# Nanobody substitutions against a bacterial CULT domain-containing protein

The target was a bacterial CULT domain-containing protein.

Target sequence: MESDTEVAPDNTVRCAACGHDVTDRRLAIEVSGSHWHRCRNPAGWSFQIGCFSDAPGCSSDGSATDHATWFPGYAWCFAPCGSCGTHLGWWYLGRDTFVGLIVSRIR

Starting nanobody (numbered sequentially, like the target): EVQLVESGGGLVQPGGSLRLSCAASGRISSIDPLGWFRQAPGQEREFVALIKWSDGTADYSDSAKGRFTISRDNAKNTVYLQMNSLKPEDTGVYFCAAIRLSGGARTYWGQGTQVTVSS

In silico complex, binder last:
Amino acid sequence: MESDTEVAPDNTVRCAACGHDVTDRRLAIEVSGSHWHRCRNPAGWSFQIGCFSDAPGCSSDGSATDHATWFPGYAWCFAPCGSCGTHLGWWYLGRDTFVGLIVSRIR
Amino acid sequence: EVQLVESGGGLVQPGGSLRLSCAASGRISSIDPLGWFRQAPGQEREFVALIKWSDGTADYSDSAKGRFTISRDNAKNTVYLQMNSLKPEDTGVYFCAAIRLSGGARTYWGQGTQVTVSS
Repeated sequence: MESDTEVAPDNTVRCAACGHDVTDRRLAIEVSGSHWHRCRNPAGWSFQIGCFSDAPGCSSDGSATDHATWFPGYAWCFAPCGSCGTHLGWWYLGRDTFVGLIVSRIR
Repeated sequence: EVQLVESGGGLVQPGGSLRLSCAASGRISSIDPLGWFRQAPGQEREFVALIKWSDGTADYSDSAKGRFTISRDNAKNTVYLQMNSLKPEDTGVYFCAAIRLSGGARTYWGQGTQVTVSS
């Protein structure tokens, strides 16, 4: 029964805190010409994020706002891990919907 | 699918008001939030206002705060945008948006309604 079992590349992106399946590397997209973005919030915290077309393992939290958005034209809301609630990134709501995930909080 | 039909656009003088309507139909059970984006010629579509369908919590872009009010009528599956104190920079096509975050992230759009603010 080995002919049907081939080791596929593990493309699963997981929450670094709890291991919950969050998204898939094949859902990586480029936004504004890059998958990776270094962003700074108004409080002075810096984040490196990767952009994905979807993150089924994230939930959404809070209301949407465009305040201090890193992607002009998009509103954002928090994207916590659907299992443990760790803040993994932000949903961006605009021309399309995508998610920016904090690189240090996924594995 | 989700279908969105906008109405209420038009030509208005600066300082005037318009009320936009968006009727939603189809597979709308997984849709939250709903709202409005706009697009001026040669520019990208931008956020104006969103409302959570479940509890009515509303959010506005910085340019809309204090002048625009988003509201909903759950019985009619309809979202409204009351636009007051309109300015020429509000000119553009206003699109209703329905957003799904669970079960495949996606934005659904209406066909748009033109708003022109000019003397």

All structures and outcomes here came from computational prediction rather than measurement, and real binding may differ.

## Round 1: S30→R

The nanobody's S30, in CDR1, had no stable contact with the target. With arginine there, predicted affinity was essentially unchanged, and the starting design was kept.

R30 found no steady partner either, so its length and charge apparently went unused. A hydrogen bond from the binder's T107 to the backbone of target G94 disappeared without an evident cost.

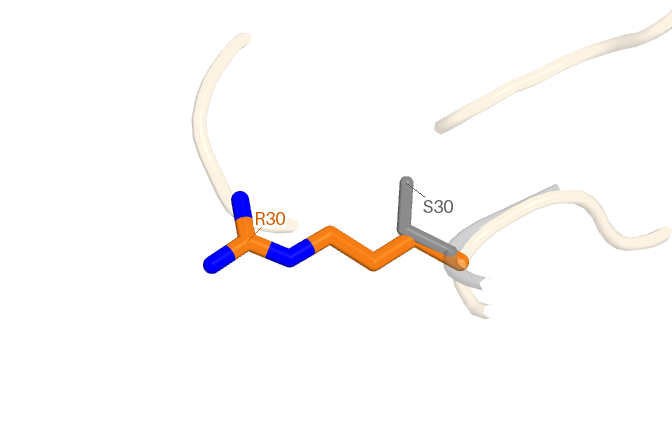
S30→R, with no target residue near enough to draw; close-ups show the old side chain in gray, the new one in orange and target residues in blue. The close-ups each come from a single predicted structure, whose polar contacts are dashed; the text follows the consensus of the predictions, so the two can differ.

## Round 2: L50→N

L50, in CDR2, only grazed target A64, A75 and L93. Asparagine was predicted to be severely damaging, so leucine stayed.

The variant had no reliable bound pose from which to read contacts. The neighboring target side chains were nonpolar, and an amide among them may have given up water without finding hydrogen-bond partners.

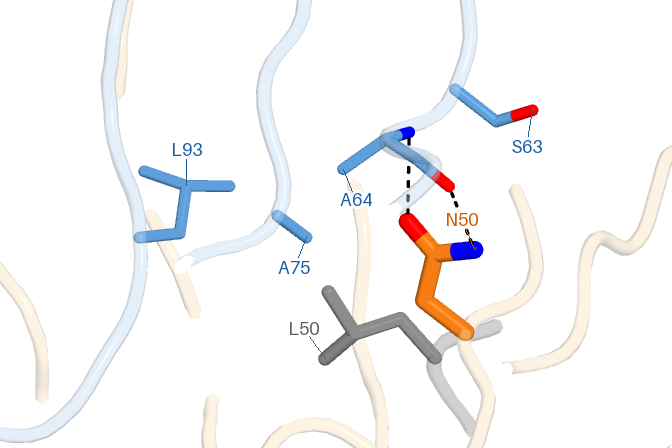
L50→N beside target S63, A64, A75 and L93.

## Round 3: R106→Y

In CDR3, R106 made only slight contact with target T97. The tyrosine variant was expected to be a far weaker binder and was dropped.

It could not be placed confidently on the target, and arginine's marginal contact did not explain so large an effect. The residue may have helped maintain the shape of CDR3.

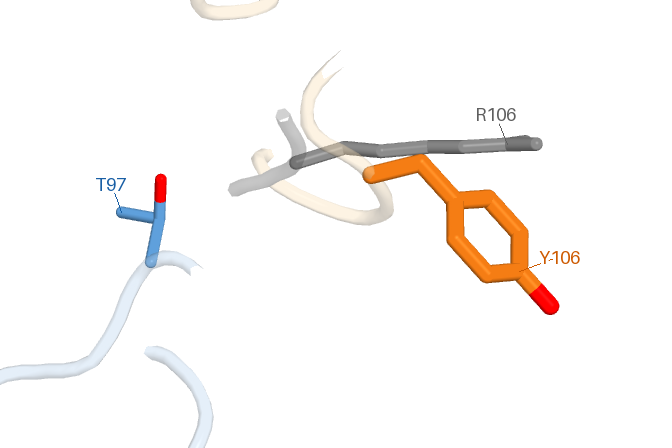
R106→Y near target T97, with the variant overlaid on the earlier design's pose.

## Round 4: I99→F

I99, also in CDR3, rested against target L93. Phenylalanine brought a large increase in predicted affinity, and this variant became the best design so far.

F99 reached both L93 and G94 of the target. Glycine leaves its backbone exposed, which probably suited a broad, flat ring.

The surrounding interface shifted too. The binder's P33, L50 and T57 now packed against target L93, A64 and S63, respectively. Its F37 lost contact with target L93, while F47 and D59 lost hydrogen bonds to target G73 and S63. The benefit may therefore have involved a reseating of the nanobody.

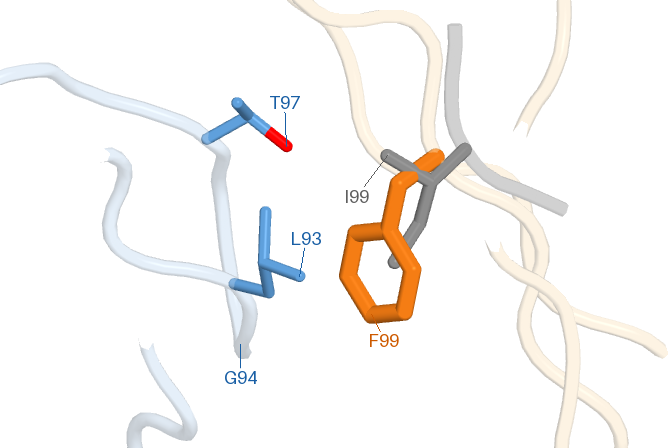
I99→F with target L93, G94 and T97.

## Round 5: L101→G

The CDR3 residue L101 lay against W91 and L93, both on a target strand. Predicted affinity decreased sharply with glycine, and leucine was retained.

No dependable pose emerged. Removing the side chain presumably uncovered this hydrophobic patch and may also have loosened the loop.

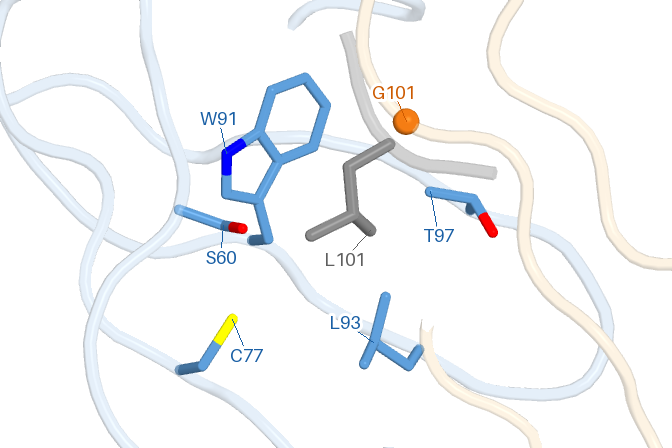
L101→G near target S60, C77, W91, L93 and T97.

## Round 6: S102→G

Next along CDR3, S102 packed against target P56 and W91. Glycine was predicted to be advantageous and joined F99 in the best design so far.

G102 only brushed target D54, A55, P56 and W91, and the binder's F99 lost its contact with target G94. However, the backbone of binder A105 gained a hydrogen bond to target D54. Glycine's small size and conformational freedom may have let CDR3 settle more comfortably around that aspartate.

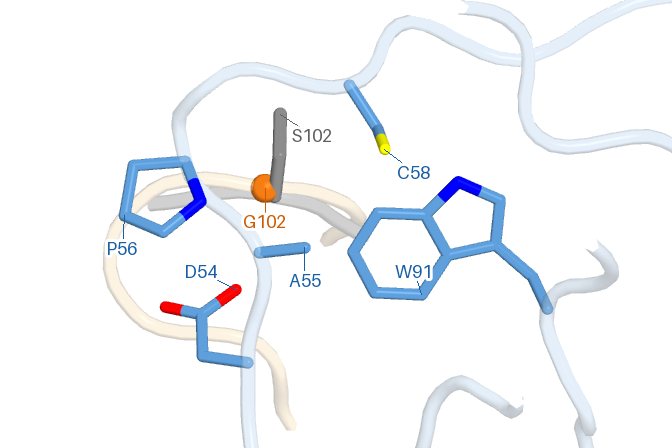
S102→G alongside target D54, A55, P56, C58 and W91.

## Round 7: P33→F

P33, in CDR1, packed against target L93 alone. Predicted affinity increased with phenylalanine, which was carried forward with F99 and G102.

F33 kept that contact and extended to target S63, A64 and C77. The ring likely filled a mostly nonpolar space between the target's loop and strands that proline could not span. The binder's F99 regained target G94, while L101 moved off target L93.

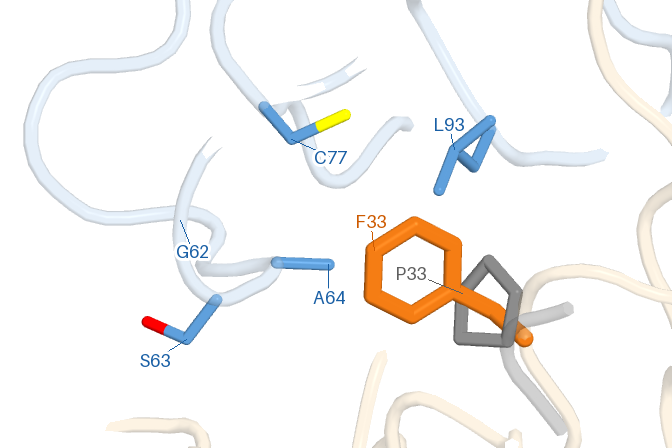
P33→F among target G62, S63, A64, C77 and L93.

## Round 8: T107→W

T107, in CDR3, hydrogen-bonded to the backbone of target G94, D96 and T97 and to the T97 side chain, and it packed against target R95 and D96. Tryptophan gave what was expected to be a weaker binder, so threonine remained.

W107 packed against target D96 and T97 and bonded to the target's R95 backbone, but threonine's hydrogen bonds were gone. So was the bond from the binder's R106 backbone to target T97. Although binder L101 recovered target L93, a bulky indole seemed a poor replacement for a small hydroxyl-bearing residue in this polar turn.

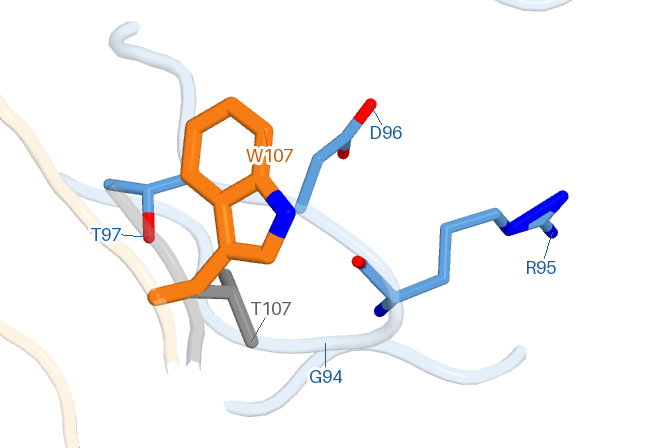
T107→W against target G94, R95, D96 and T97.

## Round 9: F33→Y

The CDR1 ring of F33 contacted target S63, A64, C77 and L93. Adding a hydroxyl was predicted to be tolerated, with no clear gain, and phenylalanine was kept.

Y33 retained target A64, C77 and L93 and traded packing on target S63 for a hydrogen bond to the target's G62 backbone. Binder L101 also regained target L93. The shared aromatic ring probably did most of the work, with the new bond perhaps just repaying the hydroxyl's loss of water.

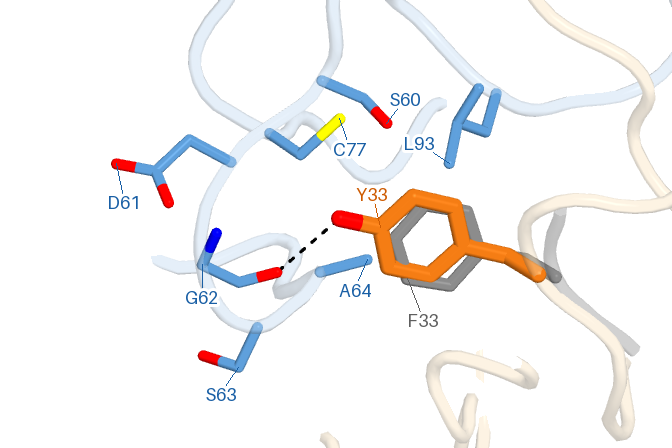
F33→Y with target S60, D61, G62, S63, A64, C77 and L93.

## Round 10: G103→L

G103, in CDR3, hydrogen-bonded through its backbone to target D54. Leucine left predicted affinity about level and was not adopted.

L103 made the same bond, and the binder's G102 added a backbone bond to that aspartate. The leucine side chain gained no packing, suggesting that this position contributed mainly through its main chain.

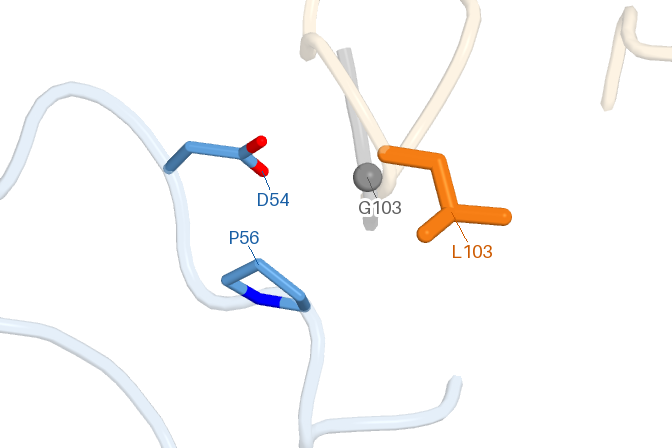
G103→L near target D54 and P56.

## Round 11: F33→N

This substitution again replaced F33, the CDR1 residue spanning target S63, A64, C77 and L93. Asparagine was predicted to be damaging and was discarded.

N33 reached only target L93, and the binder's T57 and D59 lost their hold on target S63. New hydrogen bonds from binder D32 and K52 to target S60 did not compensate, nor did renewed packing of binder L101 on target L93. Together with the proline and tyrosine results, this suggested that the site favored a large aromatic side chain.

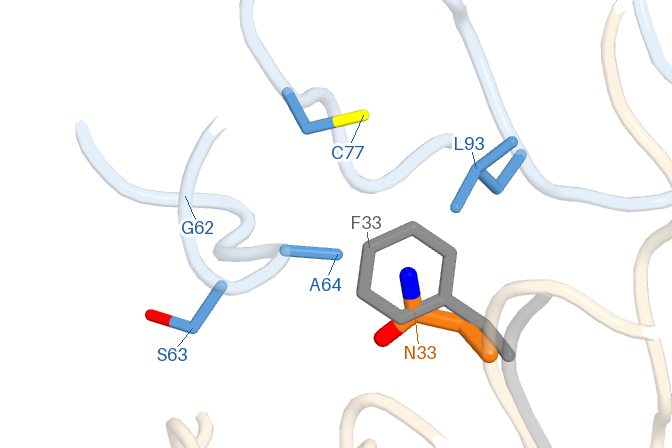
F33→N beside target G62, S63, A64, C77 and L93.

## Round 12: A58→L

A58, in CDR2, was in faint contact with target S63. Predicted affinity fell with leucine, leaving the best design so far unchanged.

L58 hardly reached target S63 either. The binder's D59 gained packing on target A64, but its F33 and L50 lost target S63 and A64, respectively. The extra bulk may have acted indirectly, displacing neighbors that did touch the target.

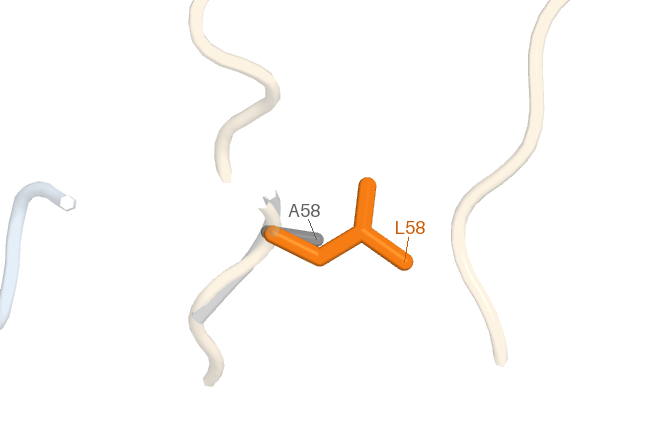
A58→L, with no target residue close enough to be shown.

## Round 13: L101→H

At this stage, L101 in CDR3 packed only against target W91. The histidine variant was expected to bind more weakly and was set aside.

H101 still touched target W91, and it both packed against and hydrogen-bonded to target S60, so lost contacts did not explain the result. A polar imidazole probably suited the hydrophobic surface less well than leucine. That would fit the larger predicted loss with glycine, which offered no cover at all.

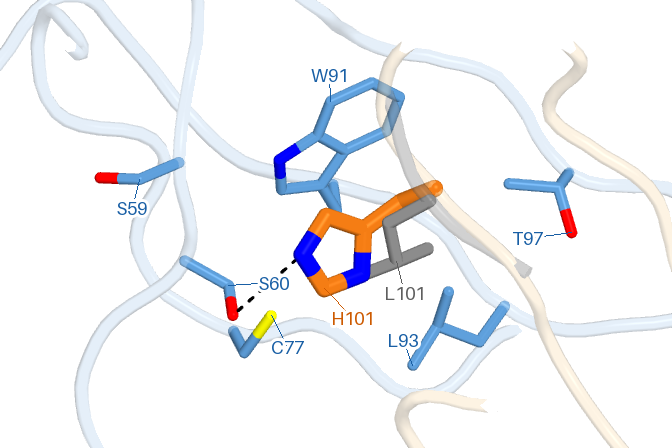
L101→H with target S59, S60, C77, W91, L93 and T97.

## Round 14: F99→L

F99, in CDR3, covered target L93 and G94. Changing it to leucine caused a large decrease in predicted affinity, so the ring stayed.

L99 contacted only target L93, as isoleucine had. Interactions from the starting design returned, including binder F37 on target L93 and backbone hydrogen bonds from binder F47 and D62 to target G73 and D66. Meanwhile, binder F33 and T57 lost target S63, and binder D59 lost target T65. Both aliphatic residues thus seemed to favor a poorer seating, implying that the ring's size and shape mattered beyond hydrophobicity.

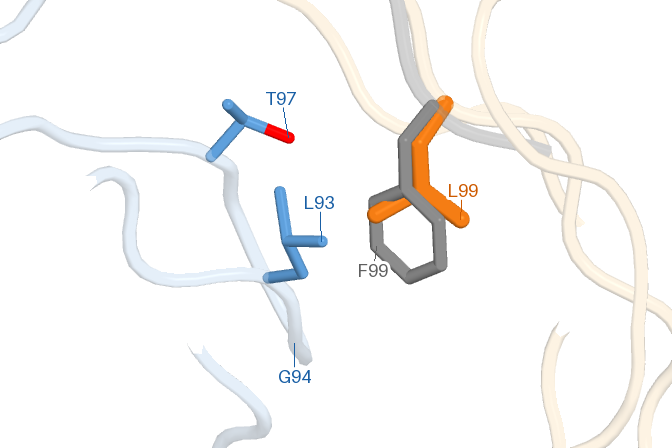
F99→L near target L93, G94 and T97.

## Round 15: G102→D

G102, in CDR3, sat lightly against target D54, A55, P56 and W91. Aspartate was predicted to be damaging, and glycine was retained.

D102 made no lasting target contact. The backbones of binder G103 and G104 lost their hydrogen bonds to target D54, and binder T57 lost target S63. Repulsion between the aspartates may have contributed, but glycine had also outperformed neutral serine, so the loop probably benefited from having no side chain here.

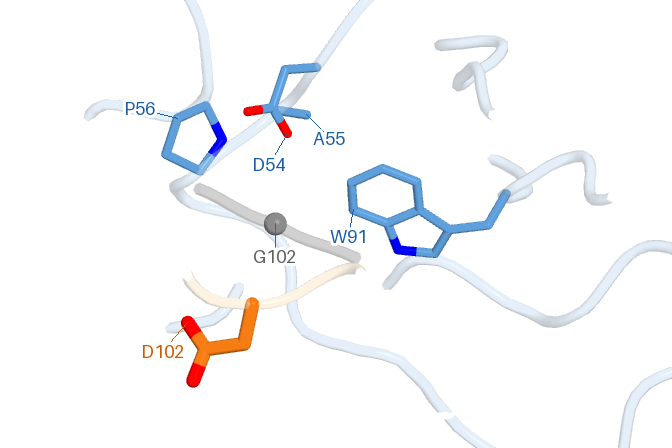
G102→D beside target D54, A55, P56 and W91.

## Round 16: A58→S

The CDR2 residue A58 still only skimmed target S63. Serine was predicted to be tolerated but offered no advantage, so alanine stayed.

S58 made the same marginal contact. Given the leucine result, this position appeared to prefer a small side chain, whether polar or not.

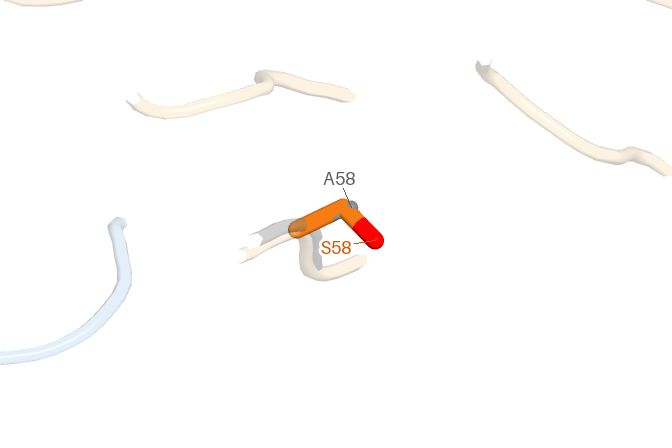
A58→S, with no target residue within drawing range.

## The final design and what the target favored

The best design overall carried P33→F + I99→F + S102→G. It had a confidently modelled interface and was expected to be a far stronger binder than the starting nanobody.

Final sequence: EVQLVESGGGLVQPGGSLRLSCAASGRISSIDFLGWFRQAPGQEREFVALIKWSDGTADYSDSAKGRFTISRDNAKNTVYLQMNSLKPEDTGVYFCAAFRLGGGARTYWGQGTQVTVSS

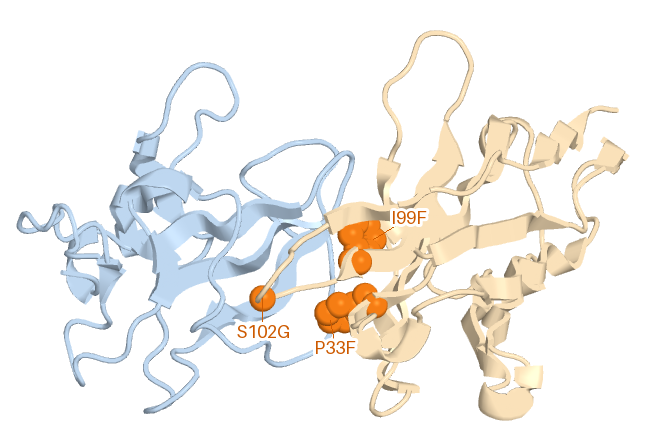
The final complex, with the target in pale blue, the binder in pale orange and the side chains that differ from the start as orange spheres.

Above all, the predictions favored nonpolar cover for the target surface around L93. On the binder, that meant phenylalanine at 99 over target L93 and G94, phenylalanine or tyrosine at 33 reaching target A64 and C77, leucine at 50 beside target A64, and leucine at 101 against target W91. Framework residues F37, F47 and W109 added packing, though they were never varied.

At the polar edges, the predictions favored close-fitting hydrogen bonds. Glycine was preferred at binder position 102, beside the backbone of residues 103–105 that held target D54. The binder's small, polar T107 suited the target's G94–T97 turn, and R106 was worth keeping for reasons its contacts left unclear.

The changes to avoid, by these predictions, were aliphatic residues at binder position 99, asparagine at 33 or 50, glycine or histidine at 101, aspartate at 102, tyrosine at 106, and added bulk at 58 or 107. Positions 30 and 103 accepted the substitutions tried without benefiting, and new hydrogen bonds alone were no guarantee of higher predicted affinity.